# An antibody Fv against the helix and strands of NapD

The target is NapD from Burkholderiales, a small chaperone for periplasmic nitrate reductase.

Target sequence: MSEELHITSLVVHAVTSSVADVIETIAALPDAQVHGVDAARGKLVVTLEAATSGAILDQIELIRQARGVLTVAMVYQHTESLETLSTEINHVD

The binder is an antibody Fv, starting from these chains: VH: QVQLVQSGAEVKKPGASVKVSCKASGYTLTHSLIHWVRQAPGQGLEWMGRIVFNFGATKYAPRLQDRVTMTRDTSTSTVYMELSSLRSEDTAVYYCARWNLYELSLDYWGQGTTVTVSS VL: DVVMTQSPLSLPVTLGQPASISCKSSQSLVGFFGFGYLNWFQQRPGQSPRRLIYEVSKRASGVPDRFSGSGSGTDFTLKISRVEAEDVGVYYCMQYPNFPLTFGQGTRLEIK

Folding the sequences together gives this model.
Amino acid sequence: MSEELHITSLVVHAVTSSVADVIETIAALPDAQVHGVDAARGKLVVTLEAATSGAILDQIELIRQARGVLTVAMVYQHTESLETLSTEINHVD
Amino acid sequence: QVQLVQSGAEVKKPGASVKVSCKASGYTLTHSLIHWVRQAPGQGLEWMGRIVFNFGATKYAPRLQDRVTMTRDTSTSTVYMELSSLRSEDTAVYYCARWNLYELSLDYWGQGTTVTVSS
Amino acid sequence: DVVMTQSPLSLPVTLGQPASISCKSSQSLVGFFGFGYLNWFQQRPGQSPRRLIYEVSKRASGVPDRFSGSGSGTDFTLKISRVEAEDVGVYYCMQYPNFPLTFGQGTRLEIK
Repeated sequence: MSEELHITSLVVHAVTSSVADVIETIAALPDAQVHGVDAARGKLVVTLEAATSGAILDQIELIRQARGVLTVAMVYQHTESLETLSTEINHVD
Repeated sequence: QVQLVQSGAEVKKPGASVKVSCKASGYTLTHSLIHWVRQAPGQGLEWMGRIVFNFGATKYAPRLQDRVTMTRDTSTSTVYMELSSLRSEDTAVYYCARWNLYELSLDYWGQGTTVTVSS
Repeated sequence: DVVMTQSPLSLPVTLGQPASISCKSSQSLVGFFGFGYLNWFQQRPGQSPRRLIYEVSKRASGVPDRFSGSGSGTDFTLKISRVEAEDVGVYYCMQYPNFPLTFGQGTRLEIK
């Protein structure tokens, strides 16, 4: 049946001395990627992509629990059907 | 002085595997991500994957994920890239490069390791 | 995959004259806070790639000020204000943050 791609963007606020540790922890997560770093303010933009909302929520909780993370705010969430993505390559009607 | 020193050139037959090492000096690999990029003769650069040194967590290019394995040895500040089931089109120079966590870019590159796959 | 398209692929330039290399991405590289993660690398003959520019326009340490980067969205440019003999080589753009990381096909800069 159709598969889904869940996309979530987070703003992560970390203690400034912990920013490198937090980035490394996020980079180790299977579905996470750091998009932006403001080290002086301890702010990170993180994107999560996973097949289920449960996997997204699990990754958010892992980030929230990481040493040095003060807050995690979800600022964008989107769900895309993988079947919808593949229809753009339609050569024949 | 930050240096990434790679193992020497390799000649392999199709179907074999190759394991290339990359050792850091002038800094520790703590808080480091090491990427691997290859360049076939006369061609451009192809990203192969990367490893988070402290955790050993990897991401691989989808085209290679069935054949590539990246590992590390924390005691020697060394990472390894192994490519299996070699084909002639795997003939390339293989580079390791350090990921700068703040600049989100590859700031230092190894000298490259030539791997030749010939029958 | 995000496709990075460079032009020209071959760039003969007279010593002392400016050079300009274009890199276009198949999708926007501007992040949530407006960050752009477009990098430029130089590969001199027989050498490893060397970072020139990160974050679109920031010059890496030790890179001469005749190199500059600009652009936004999908369109990016590397400029060399006055080409010197040591600038011969192949120039690559690279995008982050999209997985997998992807490079342009390269622009070979040669002295006429």

The site on NapD combines a helix, running from Val19 to Ala28, with a neighbouring strand, Gln33 to Val37. Nearby, Val11, Val45 and Val75 form a hydrophobic patch. Residues are numbered sequentially along each chain, with no antibody numbering scheme.

All structures and binding outcomes here are computed predictions, with no experimental measurements behind them. Each candidate is built from and compared with the current lead, the best design so far.

## Contacts along the helix and strand

The first candidate combines VH Leu33 to Phe with VH Tyr102 to Gly, and is predicted to bind far worse than the starting design. VH Leu33 only grazes NapD Ala27, whereas VH Tyr102, in CDR-H3, lies against Val19, Ala20, Ile23 and Ala39 of the target. Glycine removes that ring, and phenylalanine may crowd its surroundings. The candidate cannot be placed reliably on NapD, and either mutation could be responsible.

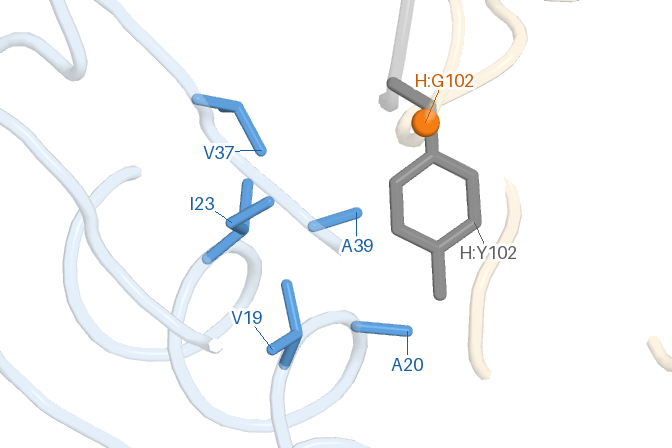
VH Tyr102 to Gly, with the old side chain in gray, the new residue in orange, and NapD Val19, Ala20, Ile23, Val37 and Ala39 in blue. Dashes in these pictures mark polar contacts in a single prediction; the discussion ignores those that don't recur across predictions.

Predicted binding deteriorates sharply after VH His31 to Tyr. This CDR-H1 histidine rests on NapD Ala20 and Asp21 and hydrogen-bonds to both Asp21 and Glu24. No dependable complex emerges with tyrosine, whose longer side chain probably cannot bridge the two acids as the compact imidazole does.

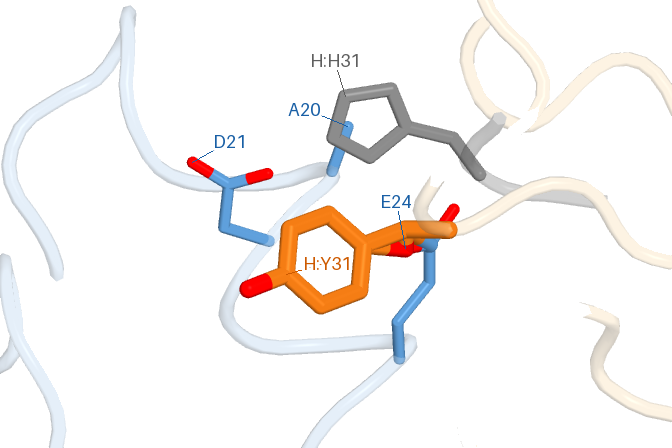
VH His31 to Tyr beside NapD Ala20, Asp21 and Glu24.

When you put VH Arg50 to Asn and VL Pro97 to Tyr into the binder, predicted affinity falls steeply. In the lead, VH Arg50 hydrogen-bonds to the backbone of NapD Ala27, and the backbone of VL Pro97 bonds to NapD Gln33. Asparagine may be too short and tyrosine too bulky, but the new arrangement is uncertain and the two effects cannot be separated.

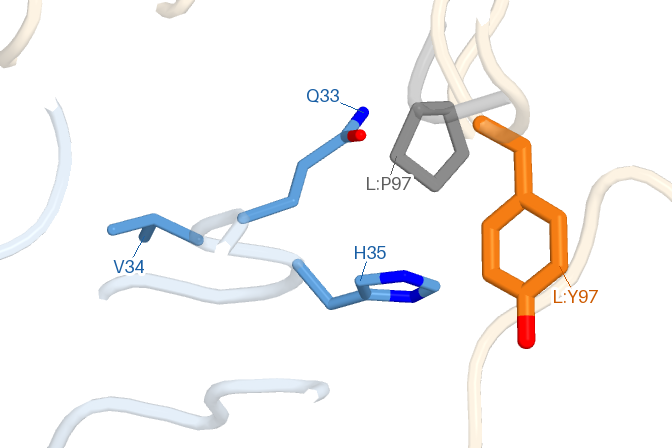
VL Pro97 to Tyr near NapD Gln33, Val34 and His35, with the candidate overlaid on the lead's pose.

Predicted affinity for the VL Tyr96 to Leu variant goes far down. This CDR-L3 tyrosine sits against NapD Gln33 and Val34 and hydrogen-bonds to the Val34 backbone. Leucine's contacts are unresolved, but its side chain cannot form a hydrogen bond, a likely drawback beside an exposed strand.

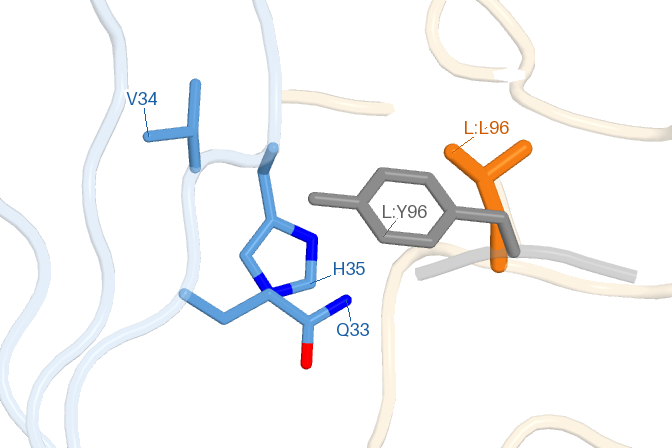
VL Tyr96 to Leu beside NapD Gln33, Val34 and His35.

Against the current lead, VH Lys59 to Trp together with VL Tyr96 to Leu is predicted to be far worse. Replacing the CDR-H2 lysine removes the group that bonds to the backbone of NapD Ala32, and no clear binding mode remains. Since the leucine is very damaging alone, we learn little about the tryptophan.

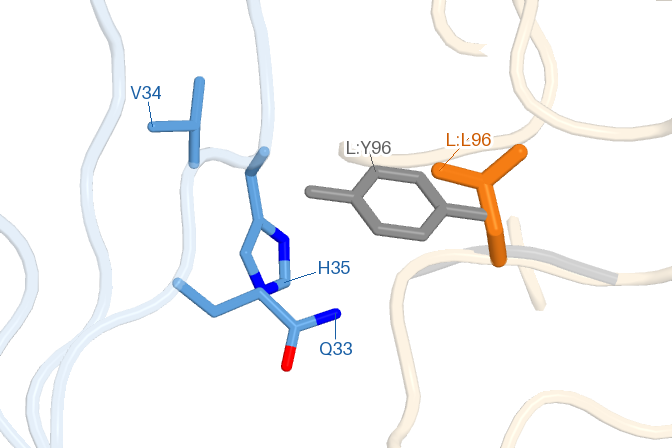
VL Tyr96 to Leu, superimposed on the lead's pose at NapD Gln33 to His35.

Modelled binding deteriorates greatly after VH His31 to Tyr plus VL Tyr96 to Asn. The pair replaces hydrogen-bonding partners of both the helix and the strand, leaving the complex poorly defined. The VH mutation alone could account for the loss, so asparagine cannot be judged separately.

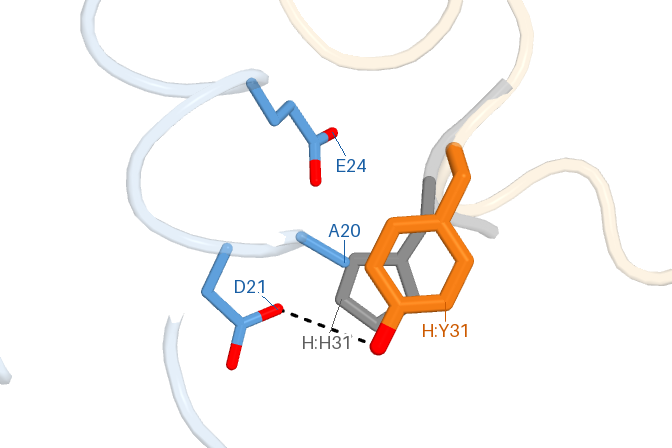
VH His31 to Tyr from this pair, with NapD Ala20, Asp21 and Glu24.

When you combine VH His31 to Tyr with VH Leu101 to Ile, expected affinity falls. VH Leu101 touches NapD Ile23 in the lead, while the candidate's contacts are uncertain. The drop is smaller than with VH Tyr31 alone, which suggests that isoleucine offsets some of the damage.

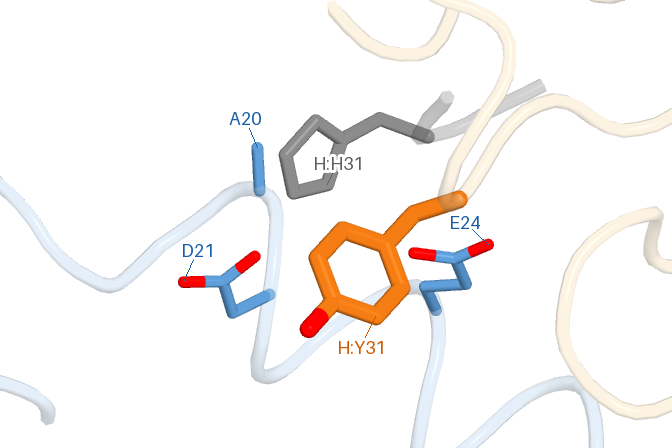
VH His31 to Tyr, overlaid on the lead's pose beside NapD Ala20, Asp21 and Glu24.

## Side chains of CDR-L1, CDR-H3 and CDR-H2

Predicted affinity for the VL Phe35 to Thr variant stays about the same. The CDR-L1 phenylalanine covers NapD Gly36, and threonine makes no consistent contact with the target. That packing apparently contributes little, and the lead keeps its phenylalanine.

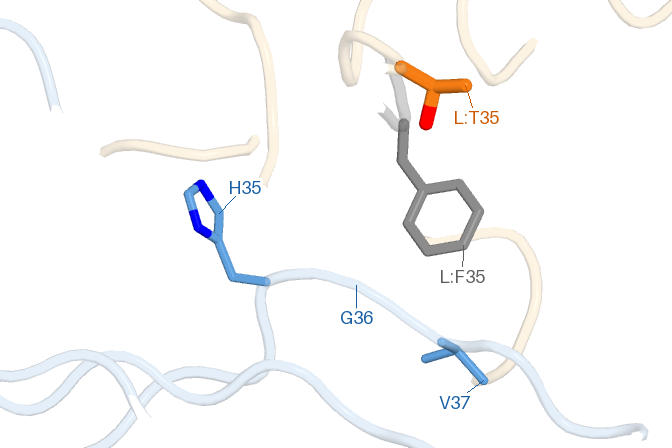
VL Phe35 to Thr near NapD His35, Gly36 and Val37.

Compared with the current lead, VH Tyr102 to Phe is predicted to be far worse. Only a hydroxyl is removed, yet the Fv no longer settles convincingly on the target. Tyrosine's contacts with NapD Val19, Ala20, Ile23 and Ala39 involve no identified hydrogen bond, so they do not explain the loss.

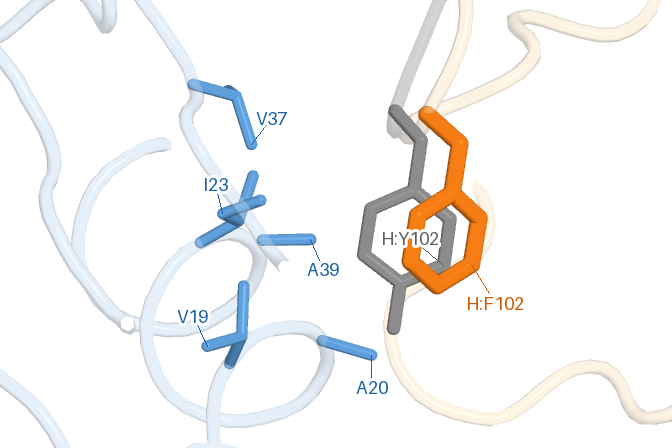
VH Tyr102 to Phe, laid onto the lead's pose among NapD Val19, Ala20, Ile23, Val37 and Ala39.

Computed binding deteriorates severely after VH Leu104 to His. The leucine presses against NapD Gly36 and Val37. Histidine's placement is uncertain, but burying a polar ring against these nonpolar residues would plausibly be costly.

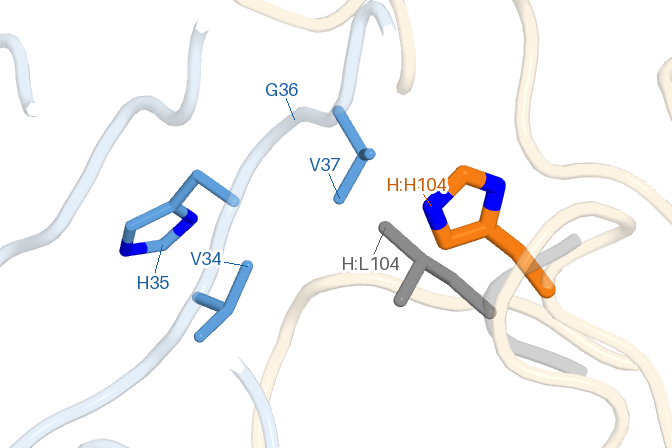
VH Leu104 to His along NapD Val34 to Val37.

When you put VH Asn54 to Gln into the binder, predicted affinity falls. This CDR-H2 asparagine both touches and hydrogen-bonds to NapD Glu24, while the glutamine variant gives no trustworthy geometry. Glutamine carries the same amide one carbon farther out, so reach probably matters here.

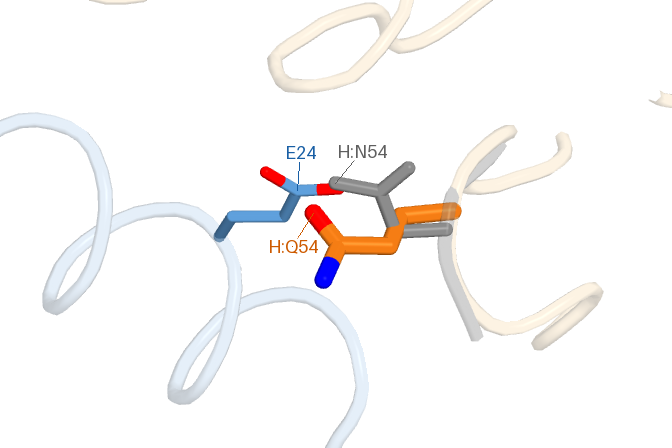
VH Asn54 to Gln beside NapD Glu24.

## Around NapD Ala27, Gln33 and Ile23

Predicted affinity for the VH Leu33 to Ile variant goes up. Both isomers merely brush NapD Ala27, and elsewhere VL Tyr37 loses its packing against NapD Gly36, so the contacts do not explain the gain. Isoleucine's branching near the backbone may support CDR-H1 better. This candidate becomes the current lead.

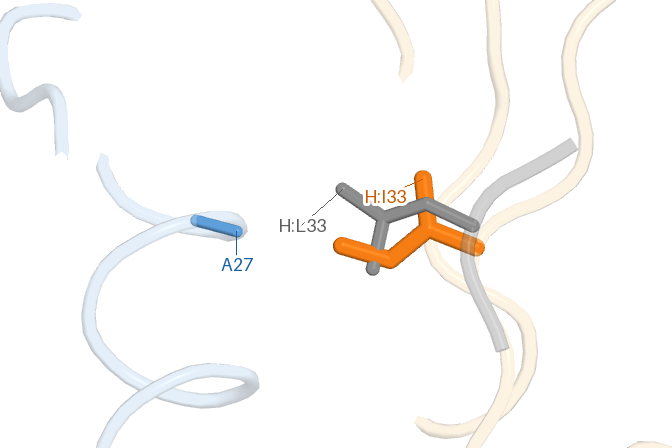
VH Leu33 to Ile next to NapD Ala27.

Against that lead, VL Pro97 to Val is predicted to be far better. Proline's backbone hydrogen bond to NapD Gln33 gives way to light contact with Gln33 and His35, and the surrounding interface shifts. VH Lys59 gains a bond to the backbone of NapD Pro30, and VH Leu104 reaches NapD Val34. VL Tyr96 now bonds to NapD Gln33 through its own backbone, giving up its packing there and its bond to the Val34 backbone. VL Tyr37 also loses a bond to the backbone of NapD His35.

Proline restricts backbone geometry, so replacing it may let CDR-L3 fit the strand more comfortably. VL Val97 is carried forward alongside VH Ile33.

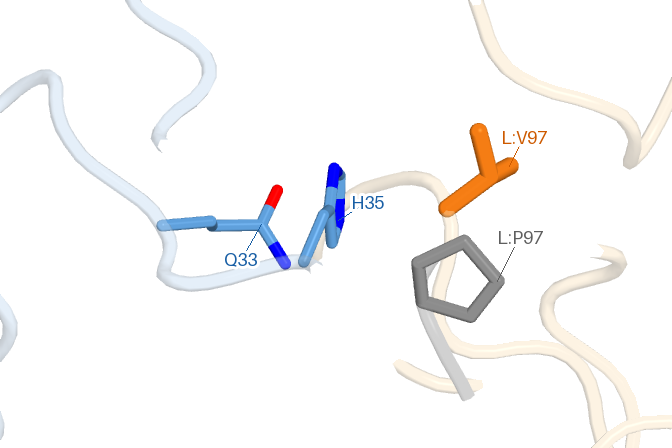
VL Pro97 to Val beside NapD Gln33 and His35.

Predicted binding deteriorates sharply after VH Leu104 to Tyr. The leucine now lies against NapD Val34 and His35, and the tyrosine variant has no well-defined fit. Taken with the histidine result, this suggests that the position poorly accommodates rigid rings bearing polar groups.

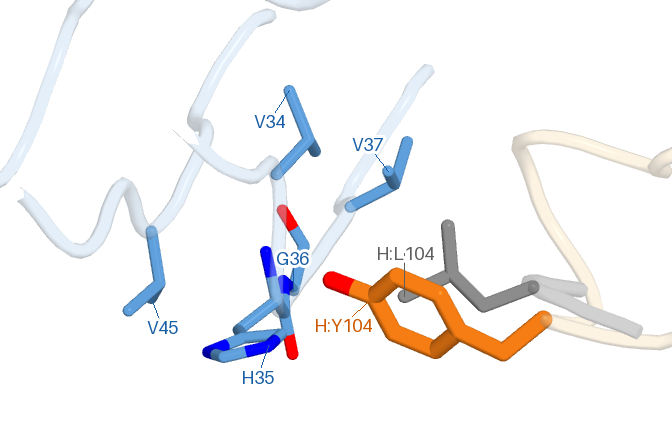
VH Leu104 to Tyr, overlaid on the lead's pose near NapD Val34 to Val37 and Val45.

When you introduce VH Leu101 to Ile and VL Tyr96 to Arg together, predicted affinity rises. Isoleucine keeps the contacts that leucine makes in this lead, with NapD Ala20 and Ile23. Arginine retains the bond from its own backbone to NapD Gln33. At NapD His35, tyrosine's packing and main-chain bond are replaced by a bond from arginine to the target's backbone. Elsewhere, VH Tyr102 gains contact with NapD Ala39, and VH Leu104 with NapD Gly36 and Val37.

A long, flexible hydrogen-bond donor plausibly suits the strand, and isoleucine looked helpful earlier, but neither is tested alone in this lead. Both mutations are carried forward.

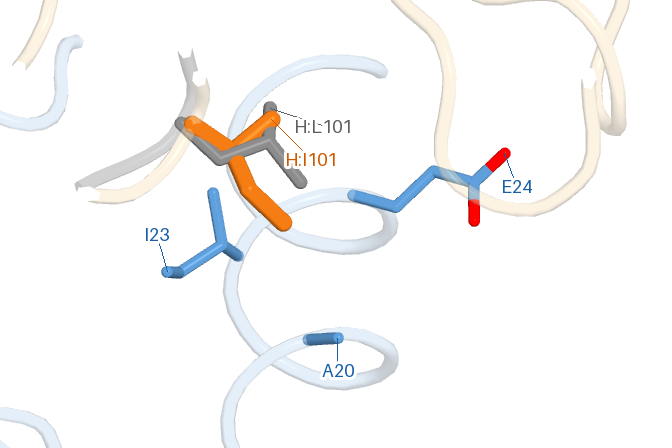
VH Leu101 to Ile beside NapD Ala20, Ile23 and Glu24.

## CDR-L1 and the valine patch

Predicted affinity for the VL Phe32 to Leu variant is essentially unchanged. Phenylalanine rests on NapD Val75, whereas leucine only skims NapD Ser9, and VH Val52 also loses contact with NapD Glu24. These contacts seem dispensable, and the lead stays as it is.

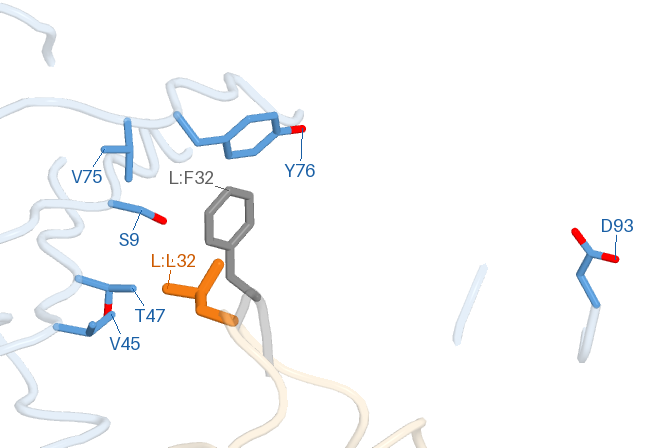
VL Phe32 to Leu with nearby NapD residues, including Ser9, Val45 and Val75.

Relative to the current lead, VL Gly34 to Arg is predicted to be roughly equivalent. Neither residue makes a lasting contact with NapD, so the added charge probably faces solvent. The mutation is not kept.

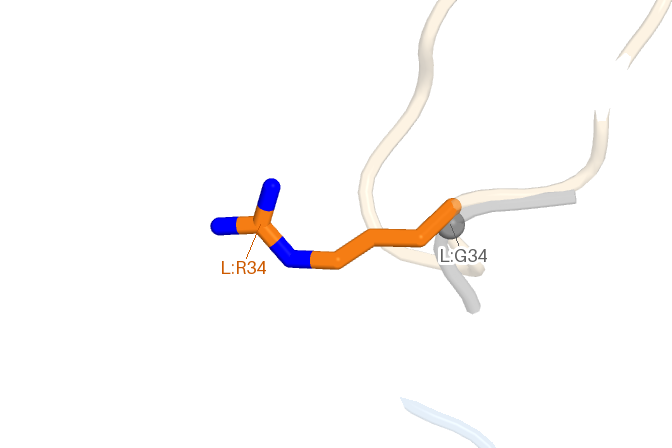
VL Gly34 to Arg, with no NapD residue close enough to be drawn.

Modelled binding remains comparable after VL Phe33 to Val. Phenylalanine spans NapD Val11, Val45 and Val75, while the smaller valine reaches only Val45. VL Phe35 also loses contact with NapD His35. Full coverage of the patch by this residue appears unnecessary, and the lead is unchanged.

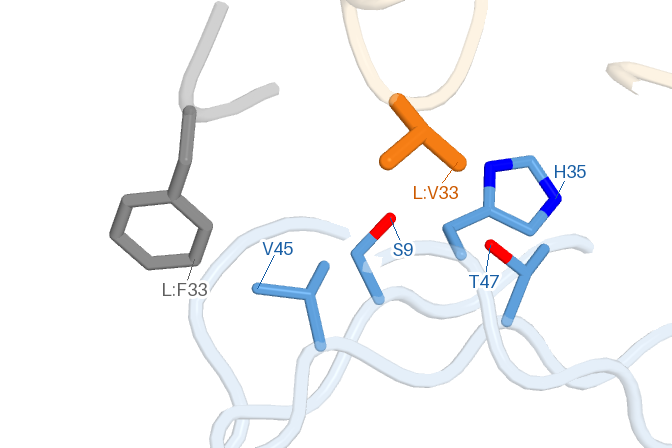
VL Phe33 to Val near NapD Ser9, His35, Val45 and Thr47, with the lead overlaid on the candidate's pose.

## The whole interface

The best design overall carries VH Leu33 to Ile, VH Leu101 to Ile, VL Tyr96 to Arg and VL Pro97 to Val. It is predicted to bind far better than the start, and its interface is modelled with confidence.

Final sequences: VH: QVQLVQSGAEVKKPGASVKVSCKASGYTLTHSIIHWVRQAPGQGLEWMGRIVFNFGATKYAPRLQDRVTMTRDTSTSTVYMELSSLRSEDTAVYYCARWNIYELSLDYWGQGTTVTVSS VL: DVVMTQSPLSLPVTLGQPASISCKSSQSLVGFFGFGYLNWFQQRPGQSPRRLIYEVSKRASGVPDRFSGSGSGTDFTLKISRVEAEDVGVYYCMQRVNFPLTFGQGTRLEIK

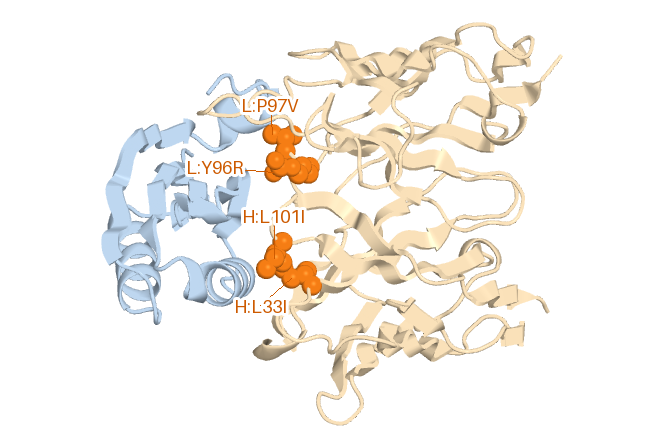
The final complex, with NapD in pale blue, the Fv in pale orange and the side chains that differ from the start as orange spheres.

Along the NapD helix, the predictions favor compact polar partners for the acids: VH His31 for Asp21 and Glu24, and VH Asn54 for Glu24. The nonpolar surface around NapD Ile23 is met by VH Ile101 and Tyr102, and isoleucine is preferred to leucine at VH position 33. VH Val52, Phe55 and Ala57 add packing, while VH Arg50 and Lys59 bond to the target's backbone, although none of these five is varied alone.

Along the strand, the predictions favor aliphatic leucine at VH position 104 and valine over proline at VL position 97, whose backbone bonds to NapD Gln33 in the final model. VL position 96 appears to suit a long hydrogen-bond donor, with arginine in the best combination. CDR-L1 is more permissive, accepting each single change tried at VL positions 32 to 35.

The substitutions to avoid, on these predictions, are tyrosine at VH 31, glutamine at VH 54, phenylalanine at VH 102, histidine or tyrosine at VH 104, and leucine at VL 96. Against the helix, even one extra carbon or one missing hydroxyl can lower predicted affinity.